The target is an AlpA family transcriptional regulator from Comamonadaceae, possibly a single domain of it. The site combines a proline-rich loop with the faces of nearby helices, and the binder is a nanobody of 120 residues. Nothing here is measured: structures and binding effects alike are computational predictions.

The target sequence: MQLHPTARQFDALPDEGLIRLAQLVASPKNPAAPVPISASSLWRMVKAGTFPAPLKLGAKTTCWRVADVRRWLAQQEVA

The starting nanobody: QVQLQESGGGLVQAGGSLRLSCAASGSDGRFLYMGWYRQAPGKEREQVAGIFRSGNRNYADSVKGRFTISRDNDTVYLQMNSLKPEDTAVYYCAAAQRLRDSPGQYTLYWGQGTQVTVSS

The two are predicted to dock like this:
Amino acid sequence: MQLHPTARQFDALPDEGLIRLAQLVASPKNPAAPVPISASSLWRMVKAGTFPAPLKLGAKTTCWRVADVRRWLAQQEVA
Amino acid sequence: QVQLQESGGGLVQAGGSLRLSCAASGSDGRFLYMGWYRQAPGKEREQVAGIFRSGNRNYADSVKGRFTISRDNDTVYLQMNSLKPEDTAVYYCAAAQRLRDSPGQYTLYWGQGTQVTVSS
């Protein structure tokens, strides 16, 4: 059963690419995002240091390196 | 086929405690993330708490300090203390199982839900 139609799009991104919050976390509009938590939960984890901090590309643009997200996801698989 | 079985819901007075459990079966144990969501009448389903296989935890602001999530392999628990009438909802277990072939993909499984009712 296919539950995550946008998840293949993340797998195709280059490591040096950038990803914004709406593409990163699950929401009603993006249920197949690569990080299976809400935006509010992701921000709490950023503040706690348990999710990578975003890049600051000026006052209006917040994004993450795809490589950092992939490394973080791999770390979550290790008990 | 993965199945999630919830237990532990019920009726409790304000200030009381409940412990929810959810066990996954039919799985080879590849759950990246397990957690709890809730839905009150007339509201959207919201994330309550979650835990990654690594032990990283996250909580909604409304429950932080009162609820504690824990995990033992493919079983997830939610200890709910100091319950308030606002916590009344159907609570759903959810589990994200990583696809072997696609590191950025997962399958999200849902339980049937268990009612929690907190009377004032």

Numbering is sequential along each chain, with no antibody scheme applied. The nanobody initially surrounds the target's Pro36 and Ile37 with side chains from all three CDR loops, while CDR2 also reaches the target's Gln76 and CDR3 its Asp11. Every replacement is in the nanobody, and each trial is compared with the incumbent, the best design so far.

Does R53K+S54Q do anything to binding? Yes, it is predicted to weaken it. In CDR2, Lys53 rests against the target's Glu77 as arginine did. Gln54 keeps the backbone hydrogen bond to the target's Gln76 but loses the additional one serine made, perhaps because it is too long. The binder's Leu32 also leaves the target's Pro36.

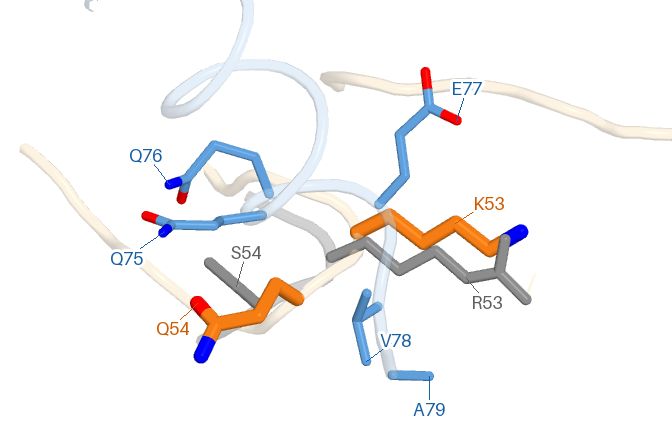
R53K+S54Q beside the target's Gln76 and Glu77, with old side chains gray, new ones orange and target residues blue. Throughout, dashed lines are the polar contacts of just the one model drawn; only those that persist from model to model count as bonds in the text.

Should G104I+Y106L go into affinity maturation? No, it seems to undermine predicted binding. In the incumbent's CDR3, Gly104 hydrogen-bonds through its backbone to the target's Asp11, while Tyr106 bonds to the backbone of the target's Ala33 and covers Pro34 and Pro36. The variant cannot be placed reliably. Lost glycine flexibility or the missing tyrosine ring could be responsible.

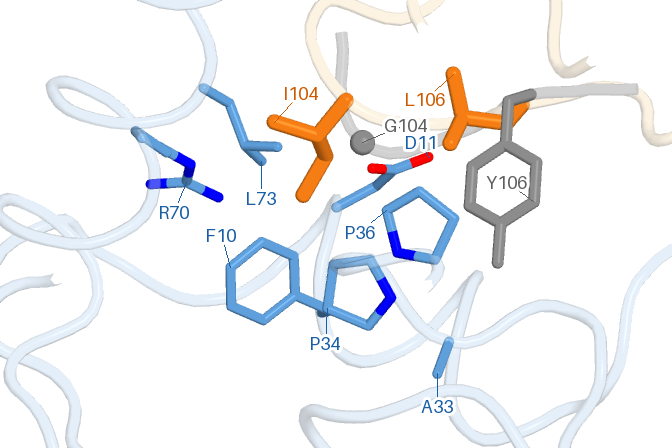
G104I+Y106L with the target's Asp11, Ala33, Pro34 and Pro36.

Would F52W hurt the binder's grip? Yes, the computed grip weakens. Phe52 in CDR2 nestles among the target's Pro36, Ile37, Met45, Trp72 and Gln76. Tryptophan trades Met45 for Val35, and the binder's Tyr37 gains a hydrogen bond to the Pro36 backbone. But the binder's Leu32 and Ala96 lose Pro36, and its Asn58 no longer bonds to the target's Ser41. The larger ring probably crowds a pocket that phenylalanine already fills.

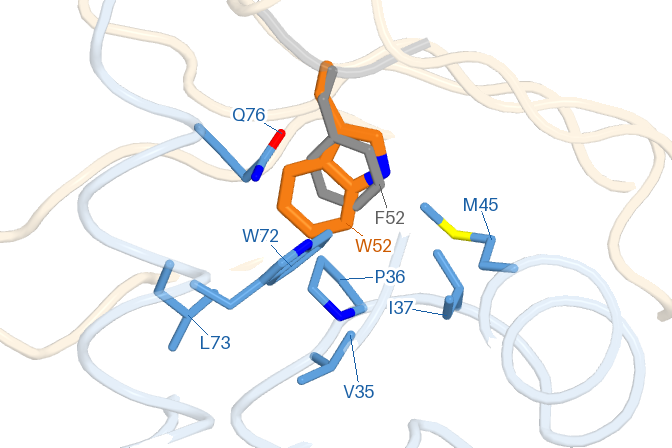
F52W among the target's Val35, Pro36, Ile37, Met45 and Trp72.

Does R53K alone change anything? Not really, it is predicted to be neutral, and the incumbent stays. Both long, positive side chains lie against the target's acidic Glu77. That points to S54Q as the likelier cause of the earlier pair's decline.

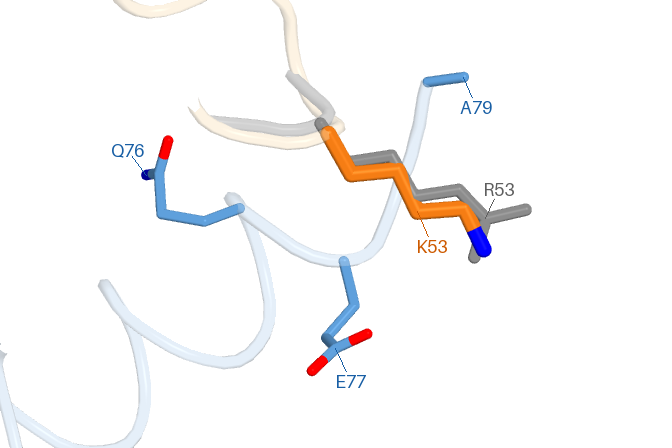
R53K next to the target's Glu77.

Is Y33Q worth taking into maturation? It is optional, as modelled binding seems unaffected. Tyr33 in CDR1 touches the target's Pro36 and Ile37. Glutamine gives up Ile37 but hydrogen-bonds to the Pro36 backbone. Elsewhere, the binder's Gln47 loses bonds to the target's Ser38 and Ser41, and its Phe52 leaves Met45. The new bond may offset those losses, but the incumbent keeps tyrosine.

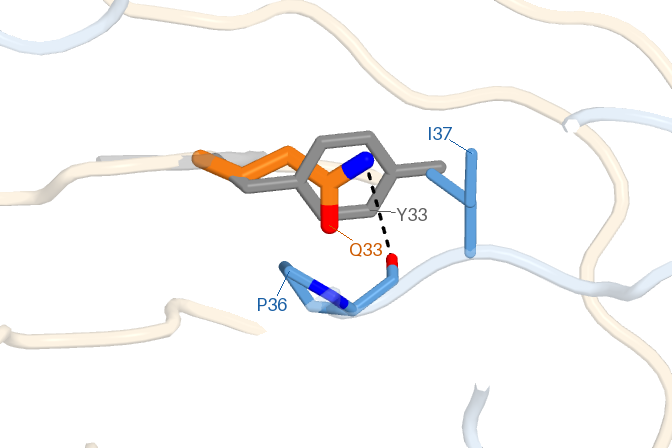
Y33Q beside the target's Pro36 and Ile37.

Would S54K+N58S loosen the binder's hold? Yes, a large loss is predicted, with no dependable bound arrangement. The pair removes Ser54, which hydrogen-bonds to the target's Gln76, and Asn58, which bonds to its Ser41 and touches Met45. Lysine may be too long for the first job and serine too short for the second, though their effects cannot be separated.

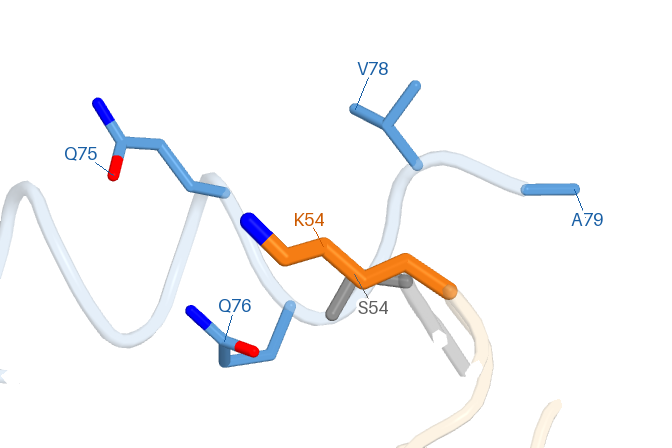
S54K near the target's Gln75, Gln76 and Val78.

Does S102V affect binding? Yes, it weakens it in the prediction. Ser102 in CDR3 only grazes the target's Asp11. Valine makes fuller contact, but the binder loses the hydrogen bonds from Gly104 to Asp11 and from Asn58 to Ser41. A nonpolar side chain is probably a poor neighbor for a carboxylate that needs hydrogen-bond donors.

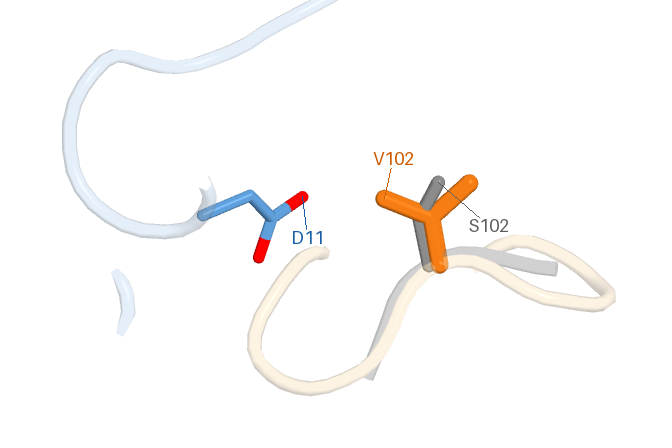
S102V beside the target's Asp11.

Should P103S go into maturation? Yes, it seems to boost predicted binding, and the variant becomes the incumbent. Pro103 in CDR3 hardly reaches the target's Asp11. Serine bonds to Asp11 through both backbone and side chain, and also touches and bonds to the target's Arg70. The binder's Ser102 now bonds to Asp11 too, and its Arg53 gains a backbone bond with Gln76. Serine supplies a hydroxyl and a backbone NH, both absent in proline, which plausibly explains the gain.

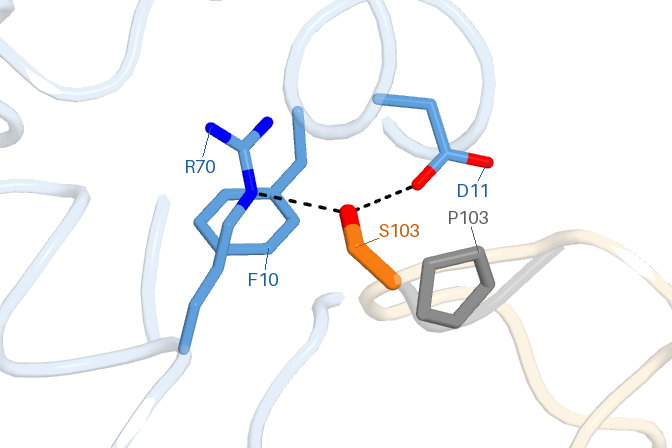
P103S with the target's Phe10, Asp11 and Arg70.

Would L32F hurt the grip? No, it is expected to improve it, so Phe32 joins Ser103 in the incumbent. In CDR1, Leu32 had been touching the target's Gln76 and Glu77. Phenylalanine keeps Glu77 and exchanges Gln76 for Pro36, while the binder's Gln105 gains a hydrogen bond to the target's Asp11. Aromatic rings sit well against proline, a likely source of the benefit.

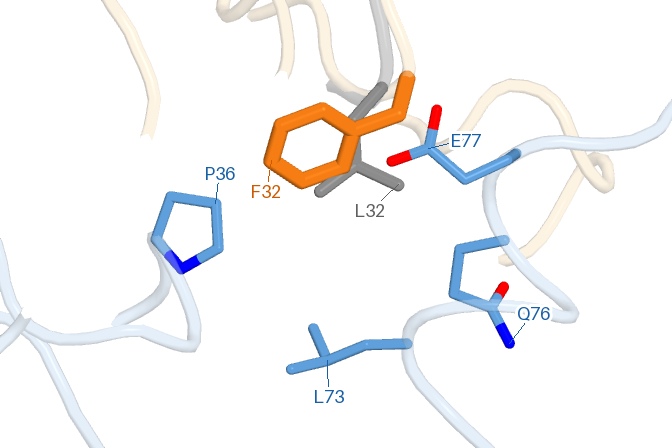
L32F among the target's Pro36, Gln76 and Glu77.

What does N58H+Y106I do to binding? It sharply weakens it, by prediction. His58 retains asparagine's contacts with the target's Ser41 and Met45 and adds Ile37. Ile106 holds Pro36 but loses tyrosine's contact with Pro34 and its bond to the Ala33 backbone. The binder's Ser102 and Ser103 also lose bonds to the target's Asp11, suggesting that CDR3 is unsettled.

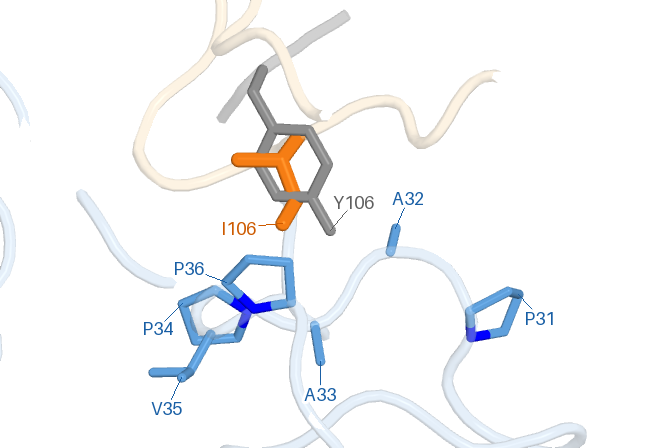
Y106I at the target's Ala33, Pro34 and Pro36.

Does Y106I+T107R belong in the maturation round? No, predicted binding falls steeply. In the incumbent, Tyr106 lies along the target's proline-rich loop and Thr107 touches its Met1. With isoleucine and arginine there, no trustworthy complex emerges, so there are no new contacts to interpret.

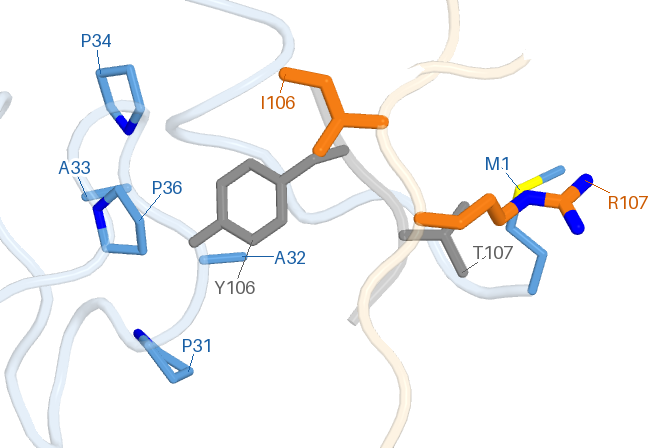
Y106I+T107R laid onto the earlier design's pose, near the target's Met1, Ala33, Pro34 and Pro36.

Would Y106I on its own hurt the grip? Yes, the expected loss is severe, and again the binder's position is uncertain. This replacement is therefore enough to do the damage. Isoleucine has neither a flat ring to lay over the target's Pro34 and Pro36 nor a hydroxyl to offer the Ala33 backbone, and either could matter.

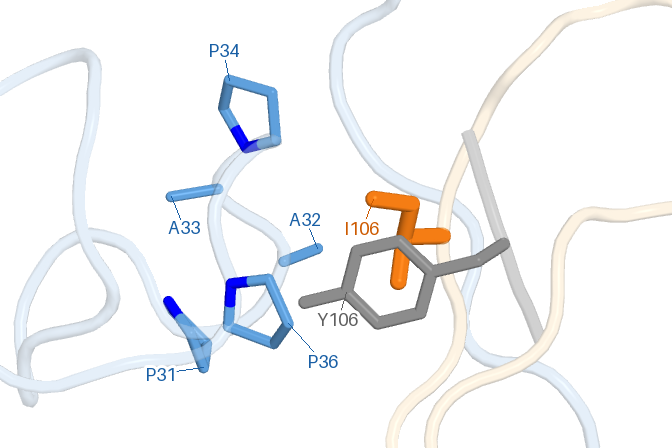
Y106I alongside the target's Ala33, Pro34 and Pro36.

Does N56L+N58H make a difference? Yes, it strengthens computed binding, and both CDR2 replacements enter the incumbent. Asn56 touched the target's Met45 and bonded to Gln76. Leucine gives up that bond but lies against Met45, Thr50 and Trp72, a largely nonpolar patch that should suit it. His58 trades Met45 for Ile37 and hydrogen-bonds to Ser41, which Asn58 had by now stopped doing. The binder's Phe52 also leaves Met45. Neither replacement is tested alone, so the credit belongs to the pair.

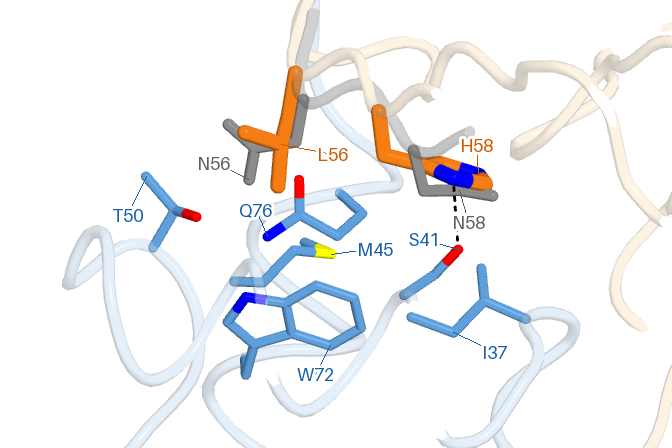
N56L+N58H with the target's Ile37, Ser41, Met45, Thr50 and Trp72.

Should Y106I+T107R be added to this new incumbent? No, it seems to undermine modelled binding badly. The binder shifts on the target, with Ile106 touching Pro34 and Leu73 but missing tyrosine's partners Ala33 and Pro36. Neither threonine nor arginine at 107 makes a lasting contact. The binder's Ser102 and Ser103 lose bonds to the target's Asp11, and its Asp61 loses close contact with Arg44.

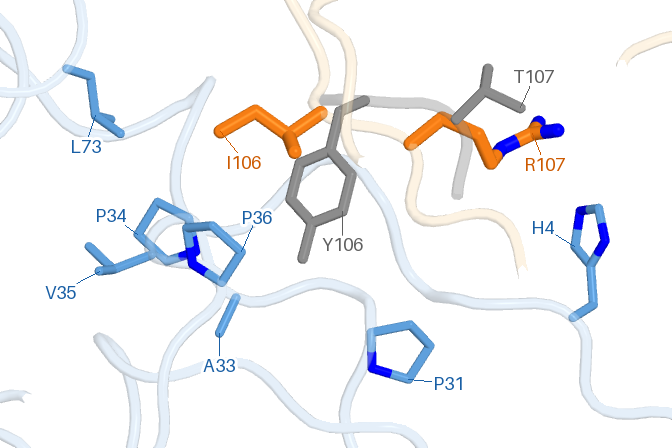
Y106I+T107R near the target's Ala33, Pro34, Pro36 and Leu73.

Would Y106I alone weaken this incumbent's hold? Yes, the predicted drop is again large. Isoleucine touches the target's Pro34 and Val35, but the Ala33 bond and Pro36 contact disappear. The binder's Gln47 switches a hydrogen bond from the target's Pro36 backbone to Ser38 and Ser41, and its Arg53 leaves Glu77. The revised CDR2 apparently cannot make up for the missing tyrosine.

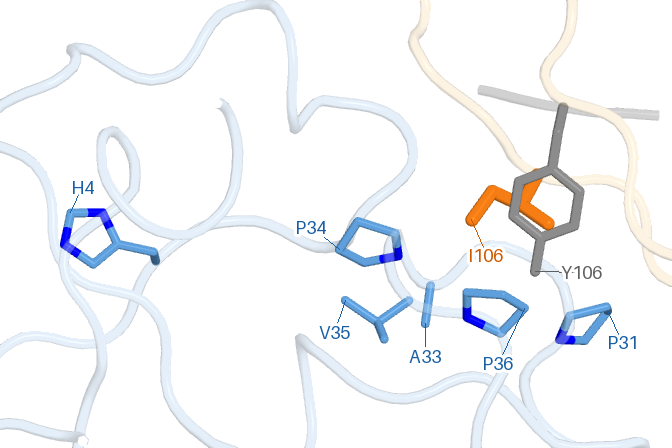
Y106I beside the target's Pro34, Val35 and Pro36.

Does T107R by itself do anything? Yes, it is predicted to weaken binding. Thr107 has no persistent partner, and arginine merely brushes the target's Leu3. Meanwhile the binder's Ser102 and Ser103 lose bonds to the target's Asp11, and its Arg53 leaves Glu77. The local contacts do not explain this, though the long, charged side chain may disturb CDR3.

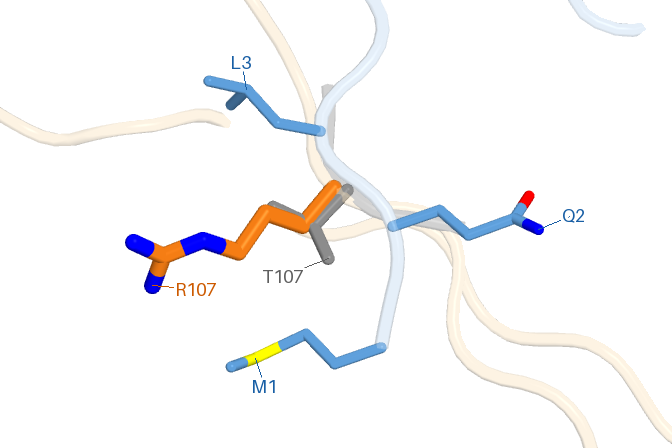
T107R near the target's Met1, Gln2 and Leu3.

Should A96V go into maturation? No, it seems to cut computed binding heavily. Ala96, at the base of CDR3, has no steady contact in the incumbent. Valine reaches the target's Pro36, and the binder's Phe32 picks up Gln76. Yet Ser102 and Ser103 lose bonds to the target's Asp11, and Ser103 loses its bond to Arg70. The branched side chain may push the loop out of position, costing more than the added contact returns.

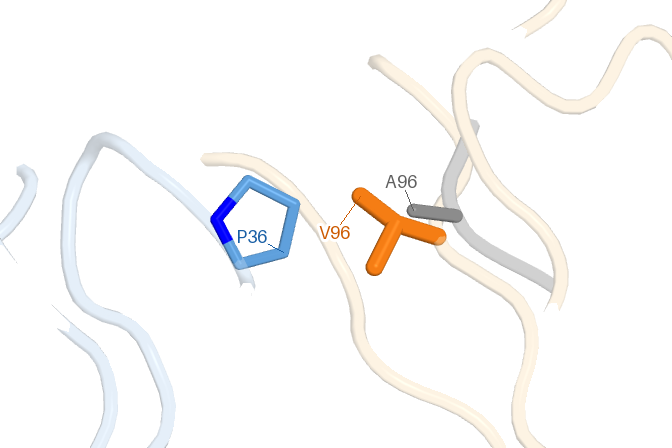
A96V beside the target's Pro36.

The best design overall carries L32F+N56L+N58H+P103S. It is predicted to bind far better than the starting nanobody, and its interface is modelled with confidence.

Its sequence: QVQLQESGGGLVQAGGSLRLSCAASGSDGRFFYMGWYRQAPGKEREQVAGIFRSGLRHYADSVKGRFTISRDNDTVYLQMNSLKPEDTAVYYCAAAQRLRDSSGQYTLYWGQGTQVTVSS

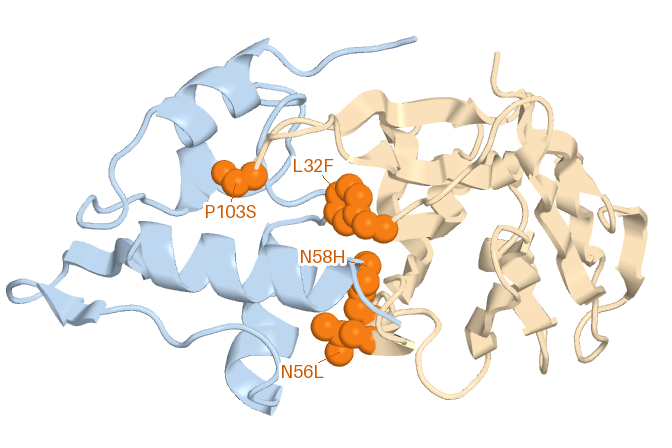
The whole final complex, target pale blue and binder pale orange, with side chains that differ from the start as orange spheres.

What does this target want from a binder? Around its proline-rich loop, the predictions favor aromatic rings of the right size: phenylalanine at binder positions 32 and 52 and, most clearly, tyrosine at 106. Position 33 accepts tyrosine or glutamine. At the target's Asp11 and Arg70, they favor a small, polar CDR3 stretch of Ser102, Ser103 and Gly104.

In CDR2, the favored combination is Leu56 on the target's Met45 and Trp72, His58 at its Ser41, and Ser54 bonding to its Gln76, with either arginine or lysine at 53. The binder's Gln47 bonds to the target's backbone, while its Asp61 and Arg98 form salt bridges with Arg44 and Glu77, though these three positions are untested.

The predictions argue against isoleucine at 106, tryptophan at 52, valine at 96 or 102, arginine at 107 and probably long side chains at 54. Above all, they discourage buying an extra nonpolar contact at the expense of CDR3's hydrogen bonds to the target's Asp11.